Biochemist: The target is a YHS domain-containing protein from Pseudomonas, possibly just one domain of it, and the binder is a 68-residue minibinder.

The target sequence is: MSRTHTLLRTAQVLLVGAFLFCSQVQAATPAIGGYSPVSYFTKNKAELGSEKFQAEYKDQTYYLTSPEQVALFNGNPAHYVPHYGAFCAFSLTEGKKMAIDPTNFKVVGSMLLLFHKSAELDGRSKWNQSGDQQALLKKADAGFKLLEF

The starting binder is: SEKEIIMRMIRQNMARGPRKEAQIERDYERHARELGEEEGERLYQRDMAEAERQYPETMRELLELLAA

The two are predicted to dock like this:
């Protein structure tokens, strides 16, 4: 009731939108920098995929290394995608978002974790120094939910 | 310290409710304008229901971490 009355006040910003109706959609940037989400599990290594072997899941494009990996990914994409998306699992334990380095990873059970890496912080090293992985996972889960929008 | 980090996350969770509600209200204005009031209301209810589910769950998890 009151919501509809309150919501009518709009500033009229006309303008300009017609000016740049650019229909050029750039080629989609692949998730996780073009690294295969499958190779972490099958080869225990970070491996660049190829644009020749693509799959899509939840509006993200993933590059794979072969048709075989595309089949594996499409059979269970939720298994292969990073557990915390493109965010450093360690920084999530502190309620912070930091970009990942796709080469800085850890497979924990069935979960792929990715970490930040810079001269200032190696998230995987900090994660491994804790000594209590279950506590870190609980904190990272809470941080991920906290920052999800 | 670990407790200080958890307390900061609790404060972040307390602060995000109003910000999320404001975002959902802005999204409603846009959706109602672009898609019609009926679809805008449906999306508004979906977004509010998700927020109302997530906030208490996250708070409970953080309080458990603080108590451990």
């Amino acid at each position: 009731m009151s919501r509809t009355h309150t919501l009518l006040r709009t500033a009229q910003v006309l303008l300009v939108g017609a000016f740049l109706f650019c229909s050029q959609v750039q080629a989609a940037t692949p998730a996780i920098g073009g690294y295969s989400p499958v190779s972490y599990f099958t080869k225990n290594k970070a491996e660049l995929g190829s644009e020749k072997f693509q799959a899509e899941y939840k509006d993200q494009t993933y590059y794979l290394t072969s048709p075989e990996q595309v089949a594996l990914f499409n059979g269970n994409p939720a298994h292969y995608v990073p557990h915390y998306g493109a965010f450093c699992a360690f920084s999530l334990t502190e309620g912070k978002k930091m970009a990942i380095d796709p080469t800085n990873f850890k497979v924990v059970g069935s979960m792929l974790l990715l970490f930040h890496k810079s001269a200032e912080l190696d998230g995987r090293s900090k994660w491994n120094q804790s000594g209590d992985q279950q506590a870190l996972l609980k904190k990272a889960d809470a941080g991920f939910k906290l920052l999800e929008f | 310290s670990e407790k200080e980090i958890i307390m900061r996350m609790i404060r972040q969770n307390m602060a995000r409710g109003p910000r999320k509600e404001a975002q959902i209200e802005r999204d409603y204005e846009r959706h109602a304008r672009e898609l019609g009031e009926e679809e805008g209301e449906r999306l508004y209810q979906r977004d509010m229901a998700e927020a109302e589910r997530q906030y208490p769950e996250t708070m409970r998890e953080l309080l458990e971490l603080l108590a451990a």

Where does it sit?

Structural biologist: Its two helices lie against the target's helical residues L92 to E94 and the helical stretch from K138 to L147, along with loop residues G95, K96 and F149. All structures here are computer models, and every outcome is a prediction drawn from them, not a measurement. Each step is compared with the template, the best design so far.

Biochemist: What does Q12V do to the starting design?

Structural biologist: Computed binding goes down sharply. Q12, in the binder's first helix, hydrogen bonds to the backbone of the target's G95 and rests against its L146. With valine, the complex cannot be modeled reliably. Valine is shorter and has no amide, so the lost reach and hydrogen bond are likely causes.

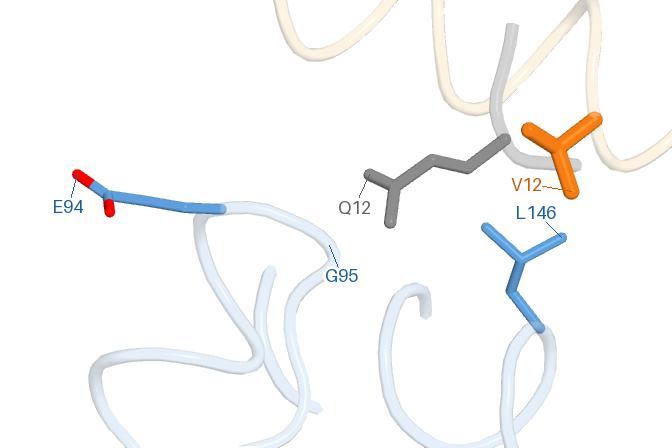
Close-up of Q12V, with the old side chain gray, the new one orange and the target's E94, G95 and L146 blue. Here and below, any dashes link polar atoms that lie close in one sampled model; some don't hold up in repeat predictions, and the text doesn't count them.

Biochemist: And H31R?

Structural biologist: It is predicted to be harmless, with no real gain either. Neither histidine nor arginine makes lasting contact with the target from this part of the first helix, which probably explains the indifference. The template stays as it is.

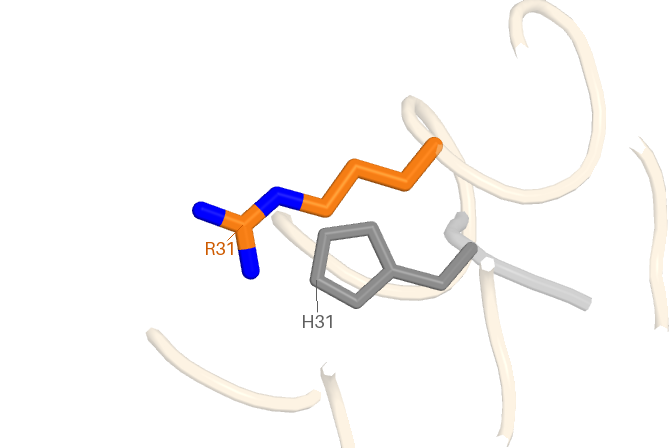
Close-up of H31R, with no target residue near enough to be drawn.

Biochemist: How about E2M?

Structural biologist: Computed binding goes down. E2, at the start of the binder's first helix, forms a salt bridge with the target's K139. Uncharged methionine cannot replace that pairing, and the binder's placement becomes uncertain.

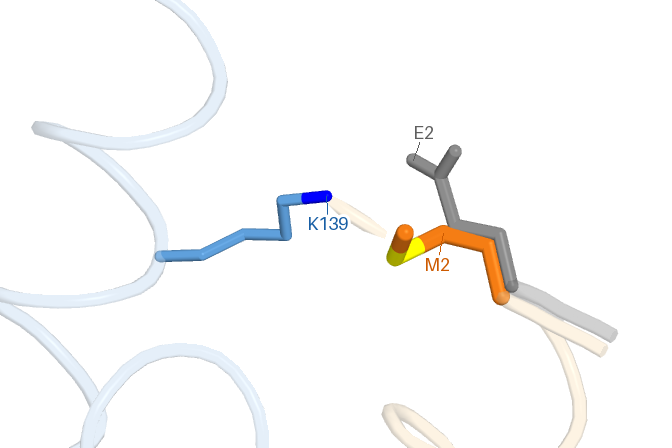
Close-up of E2M with the target's K139.

Biochemist: What happens with Y44E?

Structural biologist: That is predicted to be very harmful. Y44, in the binder's second helix, has no persistent contact with the target, so the contacts don't explain why the variant lacks a dependable binding position. Perhaps the aromatic ring supports the binder's own fold in a way glutamate cannot.

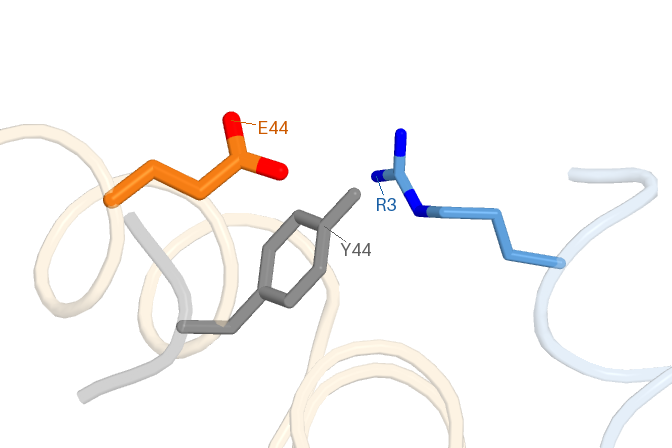
Close-up of Y44E with the target's R3.

Biochemist: What about two changes together, E41R/E57A?

Structural biologist: The pair is predicted to be harmful. Both lie in the binder's second helix. Position 41 makes no regular target contact before or after, whereas E57 has a salt bridge to the target's K145 that alanine gives up. That loss is the more obvious suspect, though neither change is tried alone.

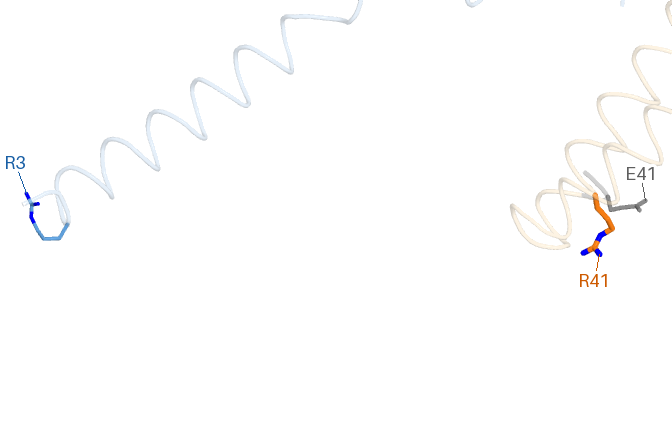
Close-up of E41R with the target's R3.

Biochemist: And E2M/E61K?

Structural biologist: Computed binding goes down a long way, further than with E2M alone, and no trustworthy complex emerges. The binder's E61, in the second helix, lies against the target's K145 and forms a salt bridge with it. Lysine would put positive charge beside positive charge, which plausibly adds to the cost of losing E2's pairing with the target's K139.

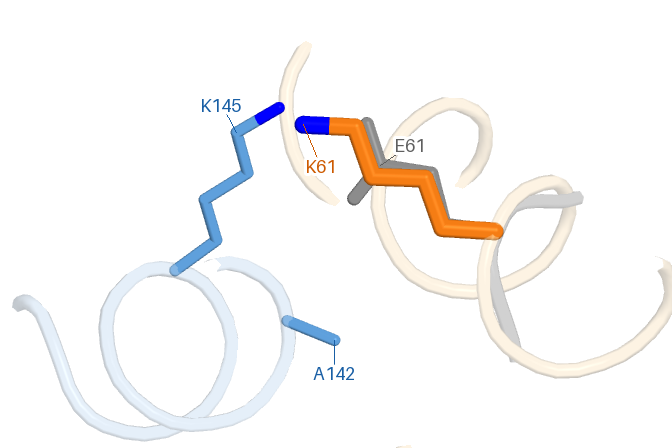
Close-up of E61K with the target's A142 and K145.

Biochemist: What does N13T do?

Structural biologist: It is predicted to be harmful. N13, in the binder's first helix, leans on the target's L146, and with threonine the docking is left in doubt. Threonine branches right next to the backbone, so it may fit this spot poorly, and it is not a strong helix former.

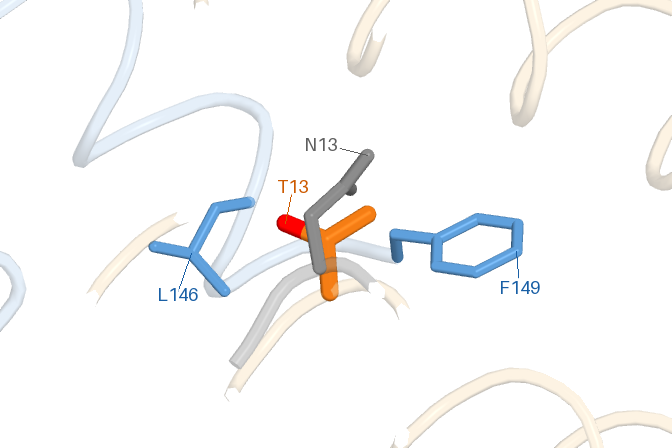
Close-up of N13T with the target's L146 and F149.

Biochemist: How does E25P fare?

Structural biologist: Computed binding goes down steeply. The binder's E25 has no stable contact with the target, yet the variant finds no convincing position. Proline lacks the backbone NH that a helix needs, so it probably distorts the first helix, which carries much of the binding face.

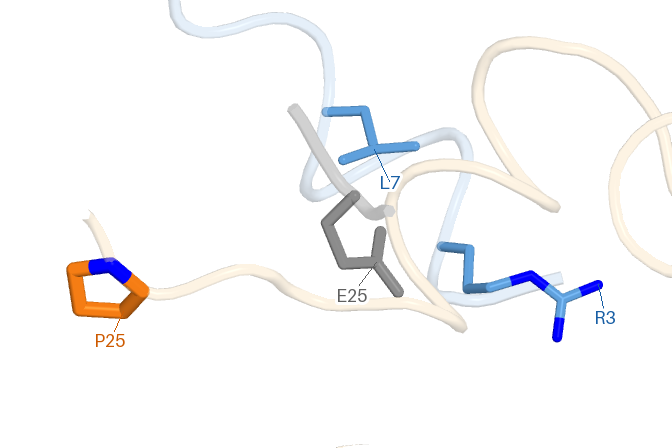
Close-up of E25P with the target's R3 and L7.

Biochemist: And R16M?

Structural biologist: The change is predicted to be strongly harmful. From the binder's first helix, R16 hydrogen bonds to the backbone of the target's K145 and L146 and lies against the latter. Arginine suits the end of a target helix, where carbonyls are left without partners. Methionine cannot donate those bonds, which may be why the modeled complex is no longer reliable.

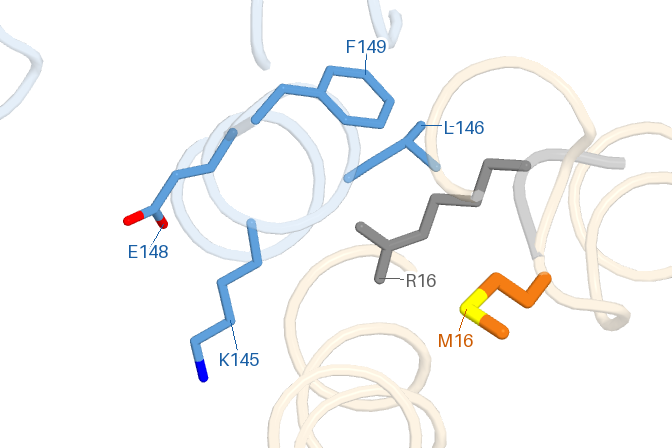
Close-up of R16M with the target's K145, L146, E148 and F149.

Biochemist: What about E2L?

Structural biologist: Computed binding goes down heavily, with no well-defined arrangement of the two chains. Like methionine, leucine cannot form the salt bridge with the target's K139. Both results suggest that the binder's negative charge matters here, though the contacts don't say why leucine fares worse.

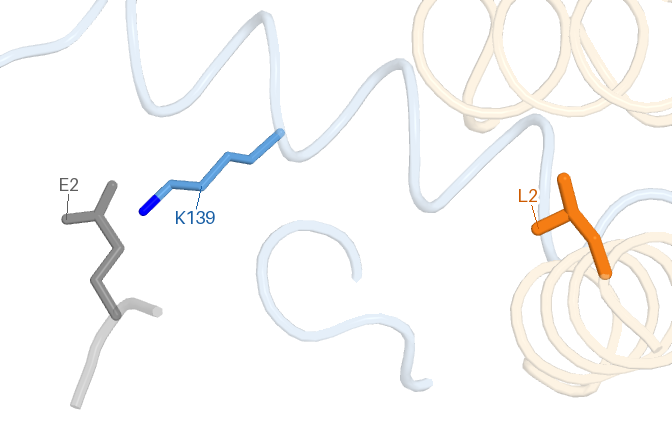
Close-up of E2L with the target's K139.

Biochemist: What comes of I5K/L62H?

Structural biologist: Together they are predicted to be very harmful. I5, in the binder's first helix, sits against the target's E94, and L62, in the second, meets its A142. Lysine might seem a natural partner for E94, but the variant cannot be placed with confidence. Putting polar groups in place of these hydrophobic side chains may disrupt the packing, though the blame can't be divided between them.

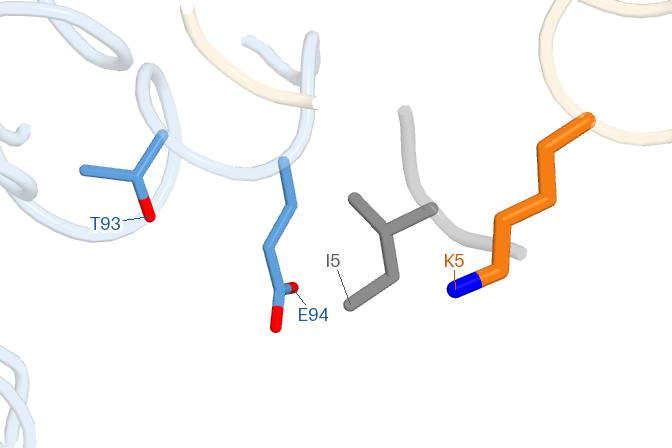
Close-up of I5K with the target's T93 and E94.

Biochemist: And E61M?

Structural biologist: Computed binding goes up greatly. The salt bridge with the target's K145 disappears, but methionine keeps touching that residue and extends over D141 and A142. The binder's Q54 also gains contact with the target's F149, its Y55 hydrogen bonds to the F149 backbone, and its T58 reaches the target's K145. A flexible nonpolar chain seems to suit the alanine and the lysine's hydrocarbon stem better than either charge tried, and it avoids placing an acid near the target's D141. E61M joins the template.

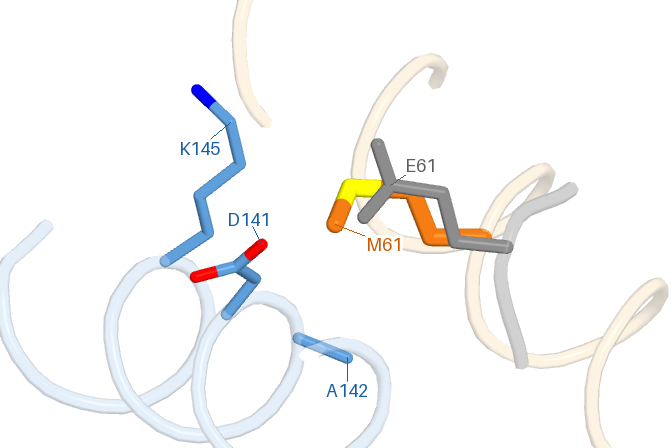
Close-up of E61M with the target's D141, A142 and K145.

Biochemist: On that template, what does T58I do?

Structural biologist: Computed binding goes down. Isoleucine, in the binder's second helix, touches the target's K145 and L146 just as threonine does. Elsewhere, the binder's R16 and Y55 lose their hydrogen bonds to the backbone of the target's K145 and F149, respectively, and the binder's L62 loses its hold on the target's A142. In this setting, the extra bulk may shift the binder without adding a partner.

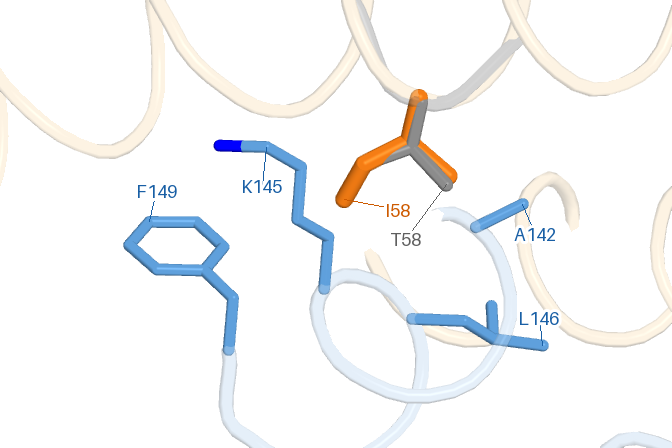
Close-up of T58I with the target's A142, K145, L146 and F149.

Biochemist: How about P56A?

Structural biologist: It is predicted to be harmless, leaving computed binding about level. Position 56, in the binder's second helix, has no sustained target contact with either residue. The neighboring Y55 loses its hydrogen bond to the backbone of the target's F149, so that bond looks dispensable. The template keeps its proline.

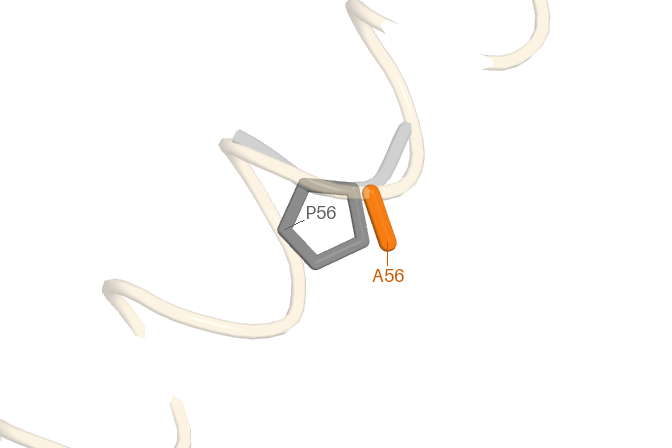
Close-up of P56A, with no target residue near enough to be drawn.

Biochemist: And L62W/L65Y?

Structural biologist: Computed binding goes down drastically. Near the end of the binder's second helix, L62 meets the target's A142 and L65 lies against its K138 and K139. With the two aromatic residues, no credible docking is found. The rings may be too large for the space, although either one alone could be responsible.

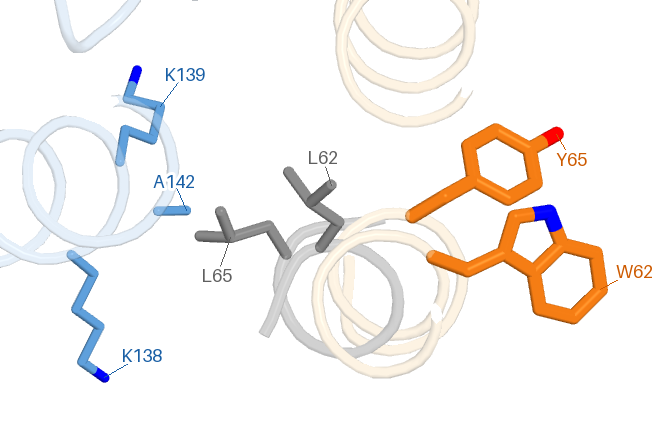
Close-up of L62W/L65Y with the target's K138, K139 and A142.

Biochemist: What does E50R do?

Structural biologist: It is predicted to be helpful. E50, in the binder's second helix, only grazes the target's F149. Arginine lies against that residue and forms a salt bridge with the target's E148, so complementary charge is a likely reason. The binder's Q54 also trades its contact with the target's F149 for one with K145, hydrogen bonding to that residue's backbone and to E148. E50R is carried forward alongside E61M.

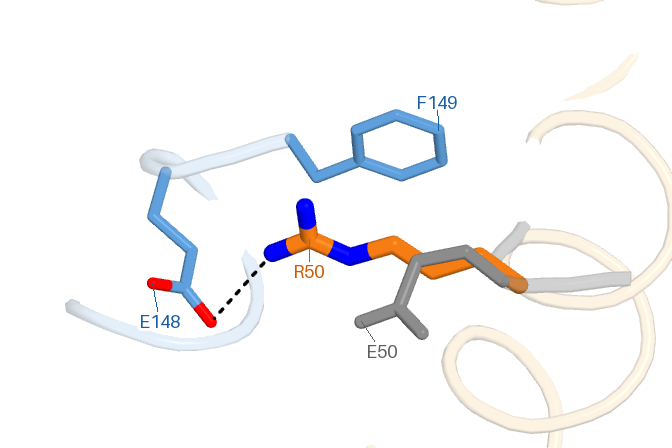
Close-up of E50R with the target's E148 and F149.

Biochemist: What happens with N13L/T58I?

Structural biologist: Computed binding goes up. L13 keeps asparagine's contact with the target's L146 and adds F149, while I58 reaches F149 as well as K145 and L146. The binder's R16 now lies against the target's L147 and F149, and its A51 also meets F149. In exchange, R16 loses its hydrogen bonds to the backbone of the target's K145 and L146, and the binder's R50 loses its salt bridge with the target's E148.

A hydrophobic cluster around the target's L146 and F149 seems to outweigh those losses, with leucine offering reach that threonine lacks at position 13. T58I alone is predicted to be harmful on the earlier template, so it may depend on L13. However, N13L is never tried alone, and R50 is now present too. Both changes enter the template.

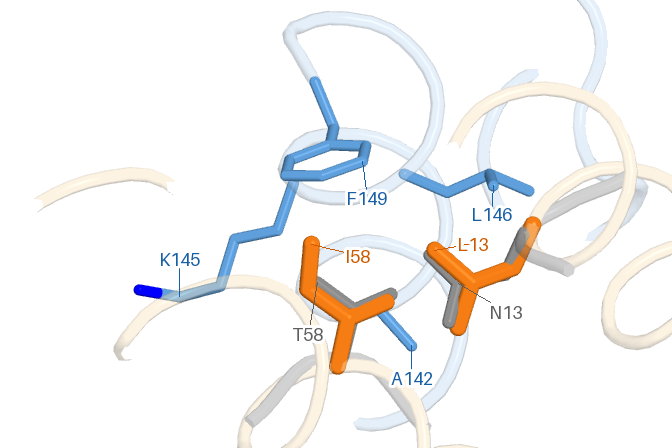
Close-up of N13L/T58I with the target's A142, K145, L146 and F149.

Biochemist: And Y55Q/L62A?

Structural biologist: That pair is predicted to be severely harmful. In the binder's second helix, Y55 rests against the target's F149, while L62 by now only brushes its A142. The variant has no clear binding position. Removing the ring may open up the cluster around F149, and shrinking the leucine may loosen the binder's own packing, but the two effects aren't separated.

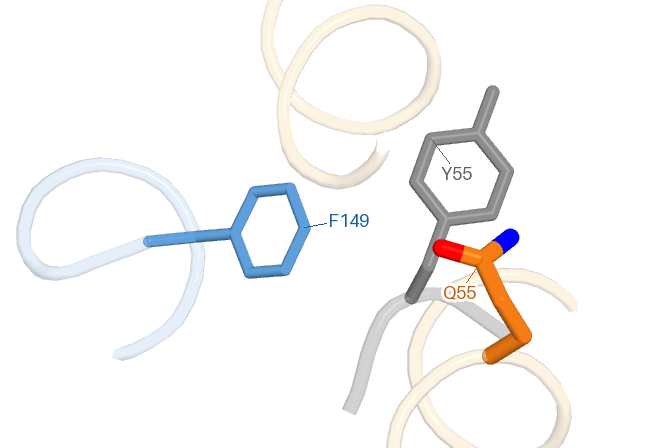
Close-up of Y55Q with the target's F149.

Biochemist: What about R8Q?

Structural biologist: It is predicted to be harmless, with computed binding essentially unchanged. R8, in the binder's first helix, hydrogen bonds to the backbone of the target's E94 but sits near the like charge of its K96. Glutamine has neither interaction, so the lost bond and the relieved repulsion may cancel. The template retains R8.

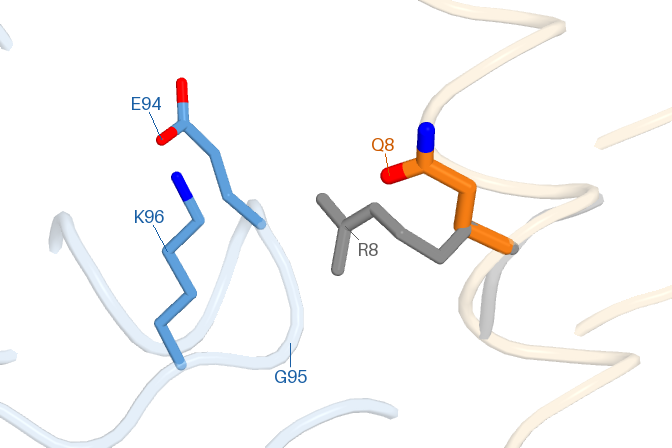
Close-up of R8Q with the target's E94, G95 and K96.

Biochemist: Which design comes out best overall?

Structural biologist: The one carrying N13L/E50R/T58I/E61M. Its computed binding is far above that of the starting design, and its interface is modeled with confidence.

Its sequence is: SEKEIIMRMIRQLMARGPRKEAQIERDYERHARELGEEEGERLYQRDMARAERQYPEIMRMLLELLAA

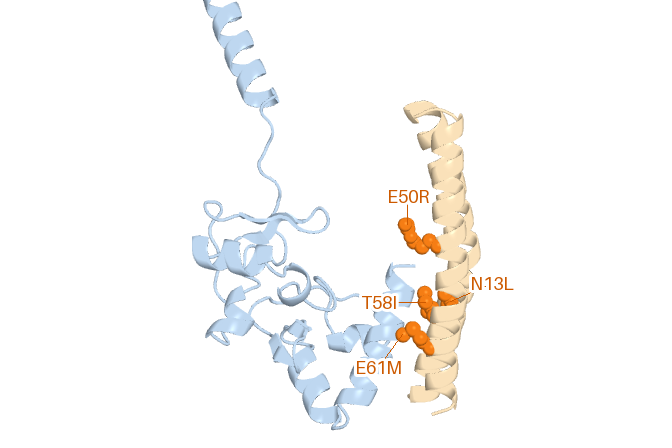
The whole final complex, with the target pale blue, the binder pale orange and the side chains that differ from the start as orange spheres.

Biochemist: So what does this target want from a binder?

Structural biologist: The predictions favor nonpolar cover over the target's L146 and F149, supplied by the binder's L13 and I58 together, with M9, A51 and Y55 around them. They favor methionine over a charged residue at binder position 61, facing the target's D141, A142 and K145. The binder's I5 and L65 add hydrophobic side chains at the edges.

Particular polar groups appear to matter as well. Glutamine at binder position 12 bonds to the backbone of the target's G95, and arginine at 16 bonds, in the final model, to the backbone of its L147 and F149. Glutamates at binder positions 2 and 57 pair with the target's K139 and K145, with firmer evidence for position 2. Arginine is favored at binder position 50, although its salt bridge does not persist. Binder positions 8, 31 and 56 tolerate the changes tried.

The predictions argue against nonpolar replacements at binder positions 2, 12 and 16, threonine at 13, lysine at 61, and isoleucine at 58 on its own. They also disfavor the paired changes that make L62 polar, bulky or small. Away from the interface, they favor keeping Y44 and avoiding proline at 25, probably because the binder needs an intact fold to present its contacts.